Target: Ribonuclease H

Target sequence: MSALVAYVDGGSHGNPGPSGIGVVLEDSSGGKTRIARWIGYQDNNVAEYVALMVALQYALQSNAKSLRVFSDSLVVVRQMGGDYACRSARLYSLHWTCRKLARGLDFSITHVPRSQNREANRLANRAARNRQPGNAPEPSLT

Starting minibinder sequence: MISFEETKDLLELLLQVGKTLAKRGGVDFDEFKKKVEELFKNSGEEVIEYFEEEIKKIKEEAEQ

Modelled complex:
């Protein structure tokens, strides 16, 4: 799996509130992987960054060469692109971590409208409602 | 504050990231440790102690 595409979303029910992340990855062979994880009580932007971090970590563990990420969070996309400063010490820790993981890949991140990120959003909301642990991926992926 | 049970899933994700960074060598790993401690600095001693125990194991494994 040399190249991956990922759709990421993080969501919280409150700011802070119960939070989950959703990641949909597709490899060059058309194989899909779906990740949904409960991440506790977090801010919205923390959840968005954690979703990105999970996609980056998966790509590195899979020995991918490249990762293209799509996100409906303008904050994360613009901060990862260098257009916005990261003001929060908590967000900066996650931002820094994502930048370091991305150095191991040919990485890009692009904004998409929420209407084009629906599966990742559904996964994130389900994880937040069900407190889904990270070791329970979708069973059927074809 | 936020209890250990409310943060452990995020901590476990971060520990997996720590394993990845430890394989690259110590500068990024040492800085990563500081970043995670900053992230949880207001979460209580139990959280920090758990993280420090686990990150020490990760560093030791990477050195072998």
């Amino acid at each position: 799996m040399s190249a991956l595409v990922a759709y990421v979303d993080g969501g919280s029910h409150g700011n802070p509130g119960p939070s989950g992340i959703g990641v949909v990855l597709e490899d060059s062979s058309g194989g899909k992987t779906r990740i949904a994880r409960w991440i506790g009580y977090q801010d919205n932007n923390v959840a968005e960054y954690v979703a990105l971090m999970v996609a980056l970590q998966y790509a590195l563990q899979s020995n991918a060469k490249s990762l293209r990420v799509f996100s409906d969070s303008l904050v994360v996309v613009r901060q990862m692109g260098g257009d916005y400063a990261c003001r929060s010490a908590r967000l900066y820790s996650l931002h820094w971590t994502c930048r370091k993981l991305a150095r191991g890949l040919d990485f890009s991140i692009t904004h998409v409208p929420r209407s084009q990120n629906r599966e990742a959003n559904r996964l994130a909301n389900r994880a937040a409602r069900n407190r889904q642990p990270g070791n329970a991926p979708e069973p059927s992926l074809t | 504050m936020i209890s250990f049970e409310e943060t452990k899933d995020l901590l476990e994700l971060l520990l997996q990231v720590g394993k990845t960074l430890a394989k690259r060598g110590g500068v990024d790993f040492d800085e990563f440790k500081k970043k995670v401690e900053e992230l949880f600095k207001n979460s209580g001693e139990e959280v920090i102690e758990y993280f420090e125990e686990e990150i020490k194991k990760i560093k030791e494994e990477a050195e072998q």

Every structure and binding outcome here came from computational prediction, and none was measured.

## Variant 1: E6Q

If E6Q were made, binding would probably be about the same. In the binder's first helix, E6 lay against target Y41. Glutamine kept that contact, and the two backbones formed a hydrogen bond that brought no evident benefit. The starting design remained the current lead.

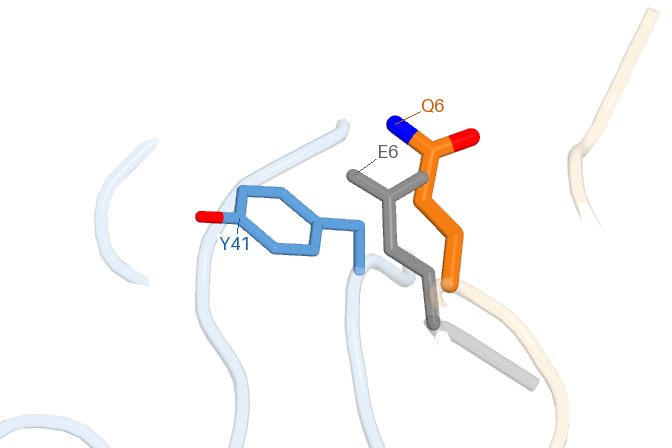
E6Q beside target Y41, with the old side chain in gray, the new one in orange and target residues in blue. Dashes in these pictures mark polar contacts in a single prediction; a bond that most other predictions lack is treated as absent in the text.

## Variant 2: E6Q/K35Q

The interaction made by the E6Q/K35Q variant was predicted to keep roughly the strength of the current lead, and neither mutation was retained. Binder Q6 again bonded to the backbone of target Y41. In the second helix, Q35 preserved lysine's contacts with target Y92, S93 and W96 and added a hydrogen bond to S93, suggesting that the positive charge was dispensable.

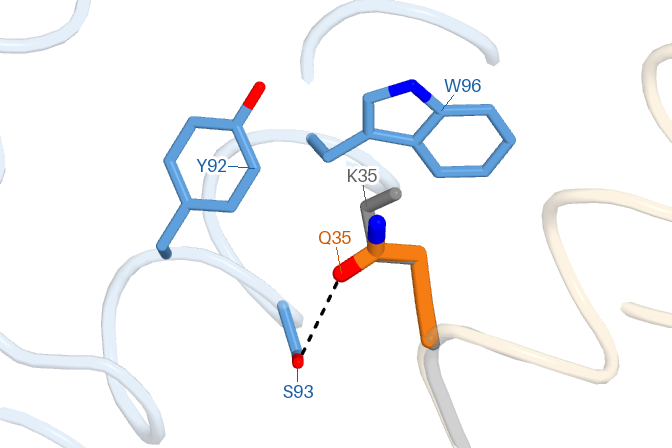
K35Q with target Y92, S93 and W96.

## Variant 3: L21Q

The sequence containing L21Q bound far more loosely in the prediction and was set aside. Binder L21, in the first helix, had only grazed target K100 and L101. Glutamine rested against L101, but binder D28 lost its salt bridge to target K100, and binder F32 left target T97. Binder E31 gained a hydrogen bond to target W96. A polar amide probably suited this largely nonpolar patch poorly.

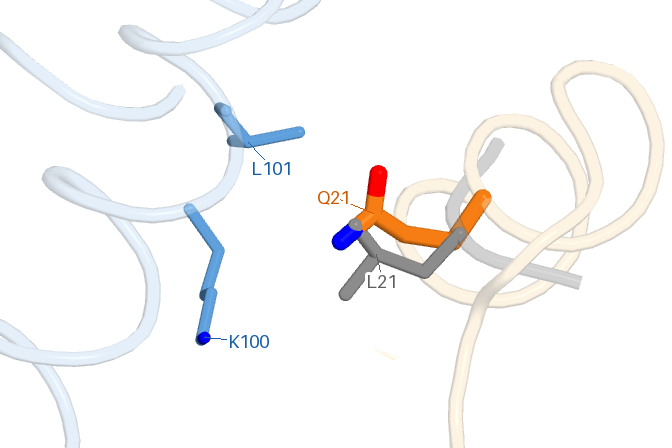
L21Q with target K100 and L101.

## Variant 4: T7Q/D9P

The binder was altered by T7Q/D9P, and its predicted grip tightened, making this the current lead. Early in the first helix, T7 had made no lasting contact, whereas Q7 brushed target Q42. P9 gave up aspartate's hydrogen bond to target W38 but lay against both W38 and I39. The nonpolar proline ring may have fitted that surface better than a carboxylate, although neither mutation was tried alone.

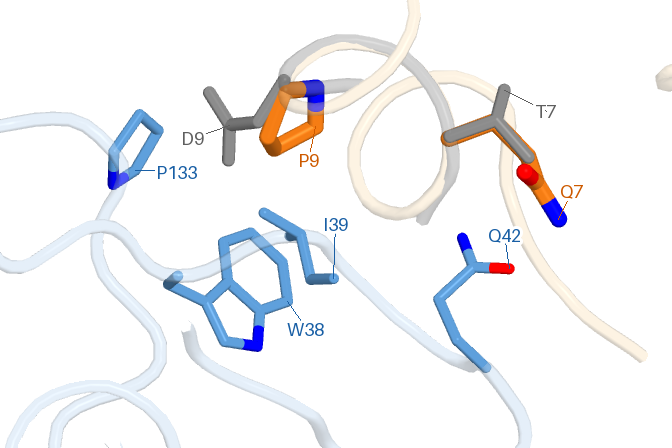
T7Q/D9P with target W38, I39, Q42 and P133.

## Variant 5: L21F

If L21F were made, binding would probably improve. Where leucine had scarcely reached target K100 and L101, phenylalanine settled against both and extended to W96 and T97. The larger aromatic side chain appeared to fill space that leucine had left open along this target helix. The current lead now carried T7Q/D9P/L21F.

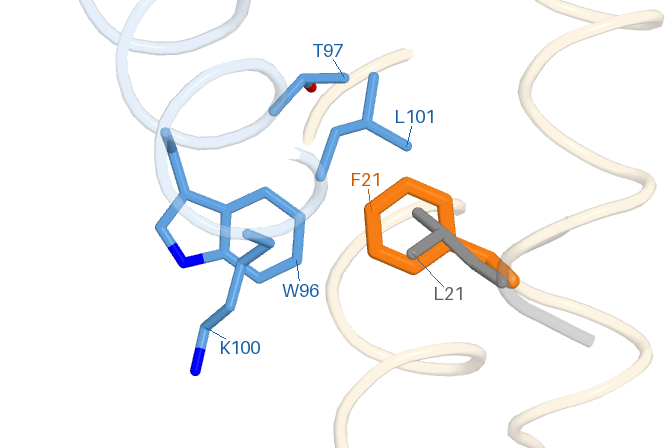
L21F with target W96, T97, K100 and L101.

## Variant 6: E6Q/Q16E

The modelled interaction of the E6Q/Q16E variant was about as strong as that of the current lead, which stayed in place. Binder Q6 made its backbone bond with target Y41, and E16, midway along the first helix, formed a salt bridge with target R37. Binder Q7, P9 and L10 gained contacts around target G40 and Q42, while binder I2 left Y41. The contacts did not explain why these additions brought no gain.

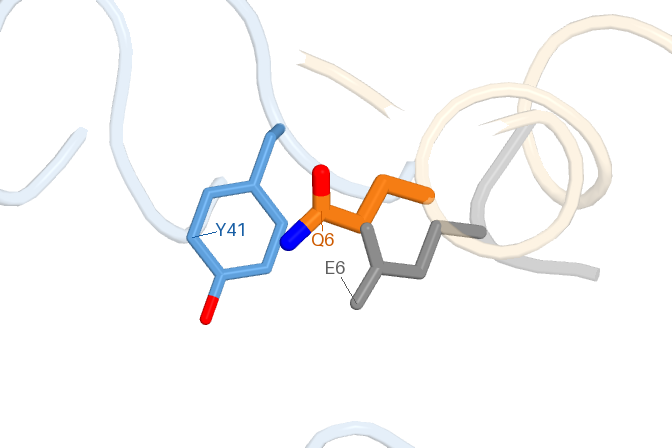
E6Q with target Y41.

## Variant 7: P9M/K35V

The sequence containing P9M/K35V was predicted to bind far more loosely and was dropped. Binder M9 kept target W38 and I39 and reached P133, while the shorter V35 lost target Y92. Despite some new contacts elsewhere, binder F21 also parted from target W96, and binder R24 lost its bond to the target K100 backbone. Valine's poor fit to helices may have contributed, but the two mutations could not be separated.

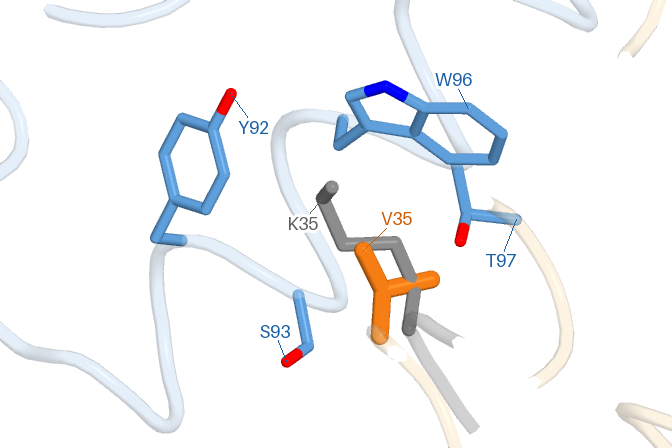
K35V with target Y92, S93, W96 and T97.

## Variant 8: Q16E

The binder was altered by Q16E alone, and its computed grip stayed much as it was. Glutamate retained the backbone hydrogen bond with target Q57 and again paired with target R37. The cost of drawing the charges out of water may have cancelled the salt bridge's benefit. The mutation was not kept.

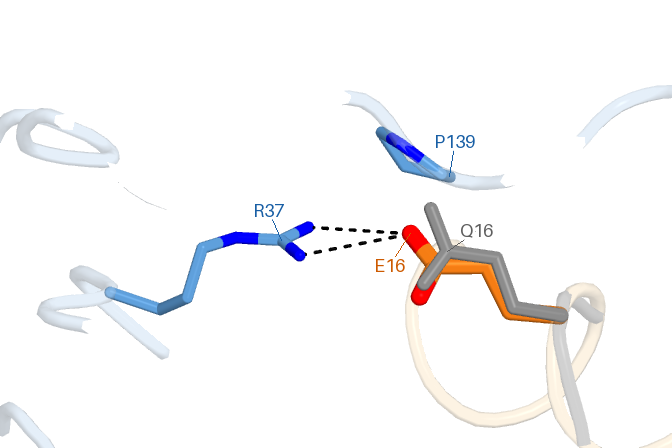
Q16E with target R37 and P139.

## Variant 9: R24M

If R24M were made, binding would probably weaken, so the current lead kept arginine. Near the end of the first helix, R24 had donated a hydrogen bond to the backbone of target K100. Methionine's side chain could not do this and only skimmed target L60, K100 and G104. Binder V17, F21 and D28 also lost their packing with target Q57, W96 and K100, respectively, which suggested that position 24 helped seat its neighbours.

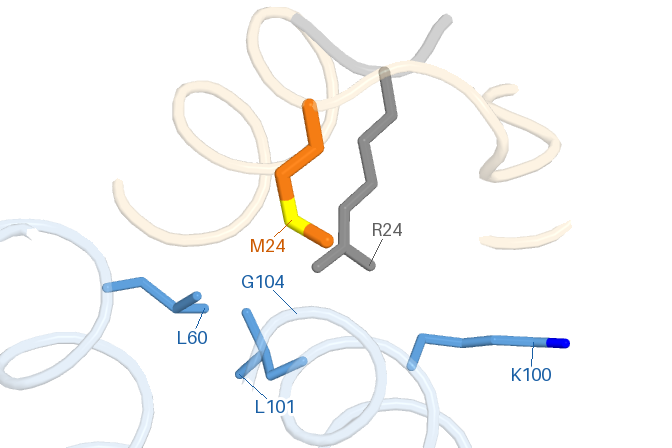
R24M with target L60, K100, L101 and G104.

## Variant 10: K35R

The interaction made by the K35R variant roughly matched the current lead in predicted strength, and lysine was retained. Arginine reproduced the contacts with target Y92, S93 and W96, including the backbone hydrogen bond with S93. Either long, flexible side chain seemed able to span this partly aromatic surface.

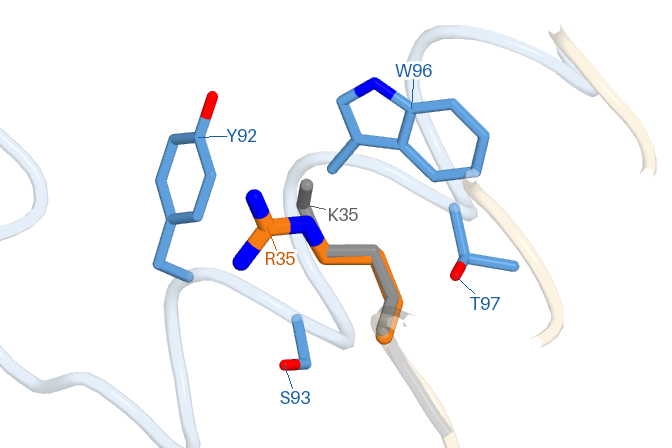
K35R with target Y92, S93, W96 and T97.

## Variant 11: F21L/L39S

The sequence containing F21L/L39S bound more loosely in the model and was not carried forward. Restoring leucine at binder position 21 gave up target W96 and T97. In the second helix, S39 added a hydrogen bond to target R90 but lost leucine's nonpolar contact with target L94. Given variant 5, the reversion alone could have explained the decline, leaving serine's effect uncertain.

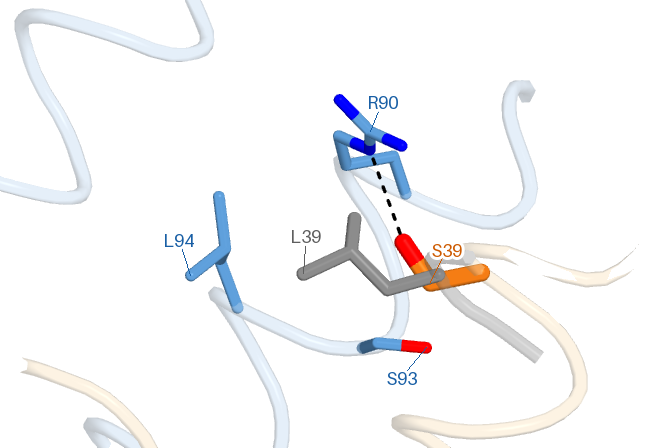
L39S with target R90, S93 and L94.

## Variant 12: R24W

Altering the binder by R24W left its predicted grip about the same, and the current lead stood. The hydrogen bond to the target K100 backbone disappeared, but tryptophan lay against target K100 and L101. Its broad ring may have made up for the missing bond in a way that methionine's light contacts had not.

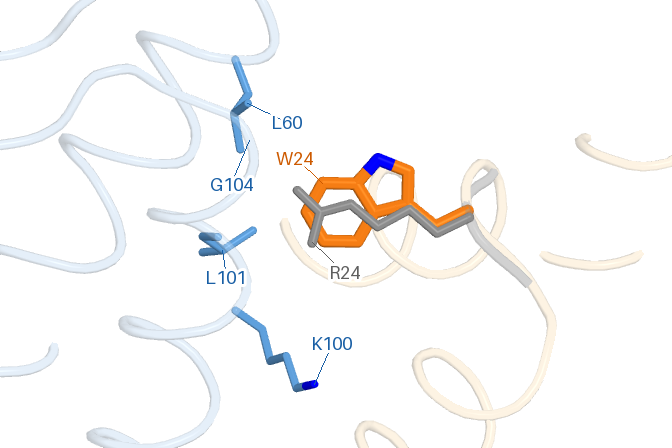
R24W with target L60, K100, L101 and G104.

## Variant 13: E6Q/L13W

If E6Q/L13W were made, binding would probably be little changed. In the first helix, W13 kept leucine's contacts with target R37 and V54 and added M53 and Q57, while Q6 repeated its backbone bond with target Y41. Binder I2 and D28 lost their packing with target Y41 and K100, respectively. The site seemed to accommodate extra bulk without rewarding it, and neither mutation was kept.

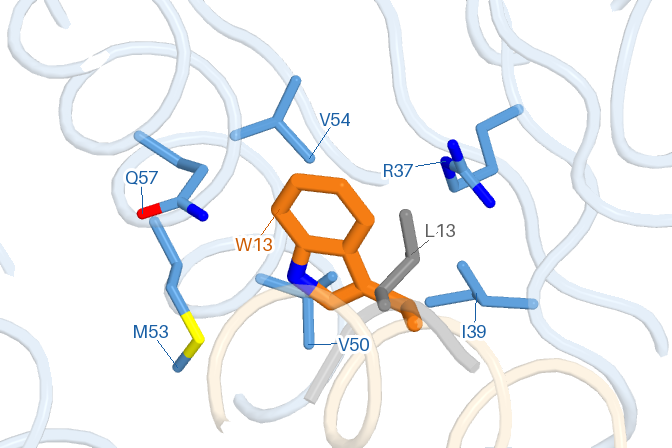
L13W with target R37, I39, V50, M53, V54 and Q57.

## Variant 14: L39P

The computed interaction of the L39P variant was far weaker than that of the current lead, so leucine stayed. Proline touched target A89, R90 and S93 but lost L94 and the backbone hydrogen bond with R90. Farther away, binder V17, T20 and F21 lost contacts with target Q57, L101 and W96, respectively. Lacking an amide hydrogen, proline probably distorted the second helix and shifted how the binder sat.

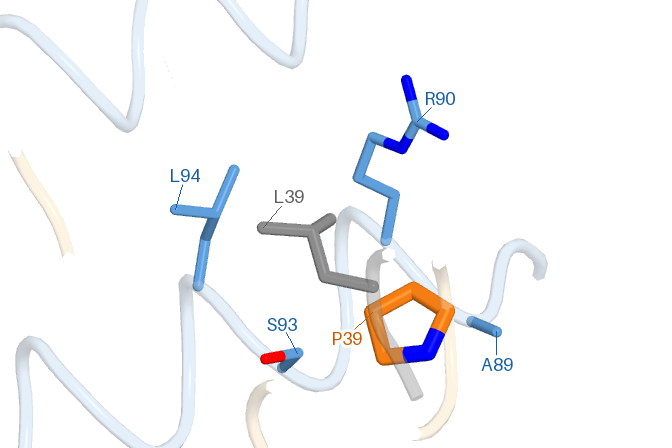
L39P with target A89, R90, S93 and L94.

## Variant 15: K35Q/I55F

The sequence containing K35Q/I55F was predicted to bind more loosely and was discarded. Binder Q35 added a hydrogen bond to target S93 but this time lost Y92. Position 55, in the binder's third helix, made no lasting target contact with either side chain. Since K35Q had been tolerated in variant 2, F55 may have disturbed the binder's own packing, though the different background left the cause unresolved.

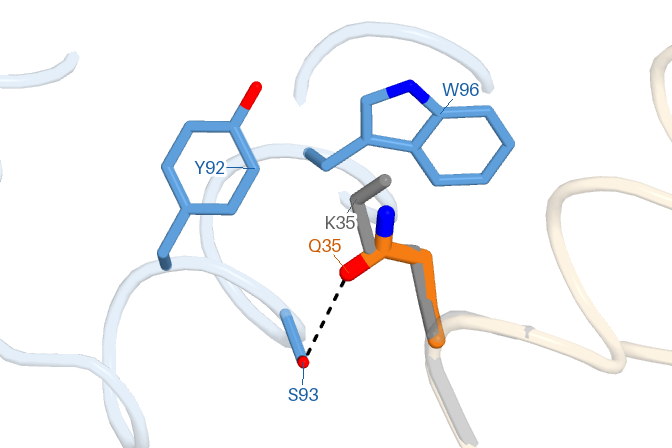
K35Q with target Y92, S93 and W96.

## Variant 16: L14A/F21L

The binder was altered by L14A/F21L, and its modelled grip loosened greatly. In the first helix, A14 no longer reached target M53, and L21 held target K100 and L101 without W96 or T97. Binder R24 also lost its bond to the K100 backbone. Shrinking both side chains probably removed too much buried nonpolar surface, although the share due to L14A was not isolated. Neither mutation was kept.

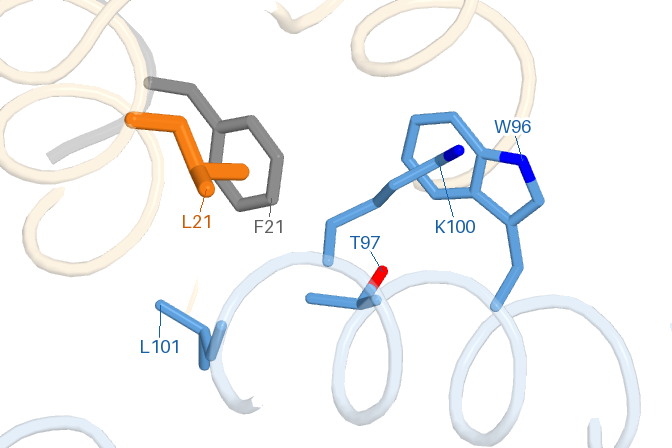
F21L with target W96, T97, K100 and L101.

## What the predictions favored

The best design overall carried T7Q/D9P/L21F. It was predicted to bind far better than the starting design, and its interface was modelled with confidence.

Final sequence: MISFEEQKPLLELLLQVGKTFAKRGGVDFDEFKKKVEELFKNSGEEVIEYFEEEIKKIKEEAEQ

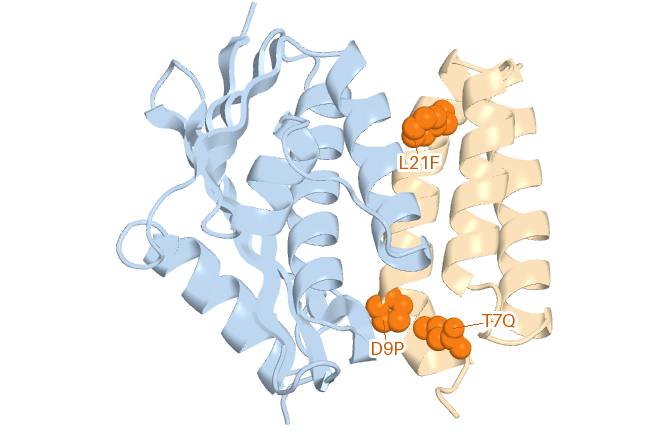
The final complex, with the target in pale blue, the binder in pale orange and the side chains that differ from the start as orange spheres.

The predictions favored a nonpolar face on the binder's first helix, with L10, L13, L14 and V17 covering target V50, M53, V54 and L101, and Q16 and T20 hydrogen bonding with target Q57. The clearest single preference was for phenylalanine at binder position 21, against target W96, T97, K100 and L101. Binder Q7 and P9 were favored as a pair, with proline against target W38 and I39.

Binder position 24 suited either arginine bonding to the target K100 backbone or a broad tryptophan ring. On the second helix, D28 paired with target K100, and E31 and F32 met target W96. Long side chains such as lysine or arginine suited position 35 beside target Y92, S93 and W96, and leucine suited position 39 beside target R90 and L94.

The predictions disfavored glutamine at binder position 21, methionine at 24 and proline at 39, along with the pairs P9M/K35V, F21L/L39S, K35Q/I55F and L14A/F21L. Extra hydrogen bonds or salt bridges at positions 6, 16 and 35 brought no predicted gain, whereas every variant that lost the contact between binder position 21 and target W96 was predicted to bind more weakly.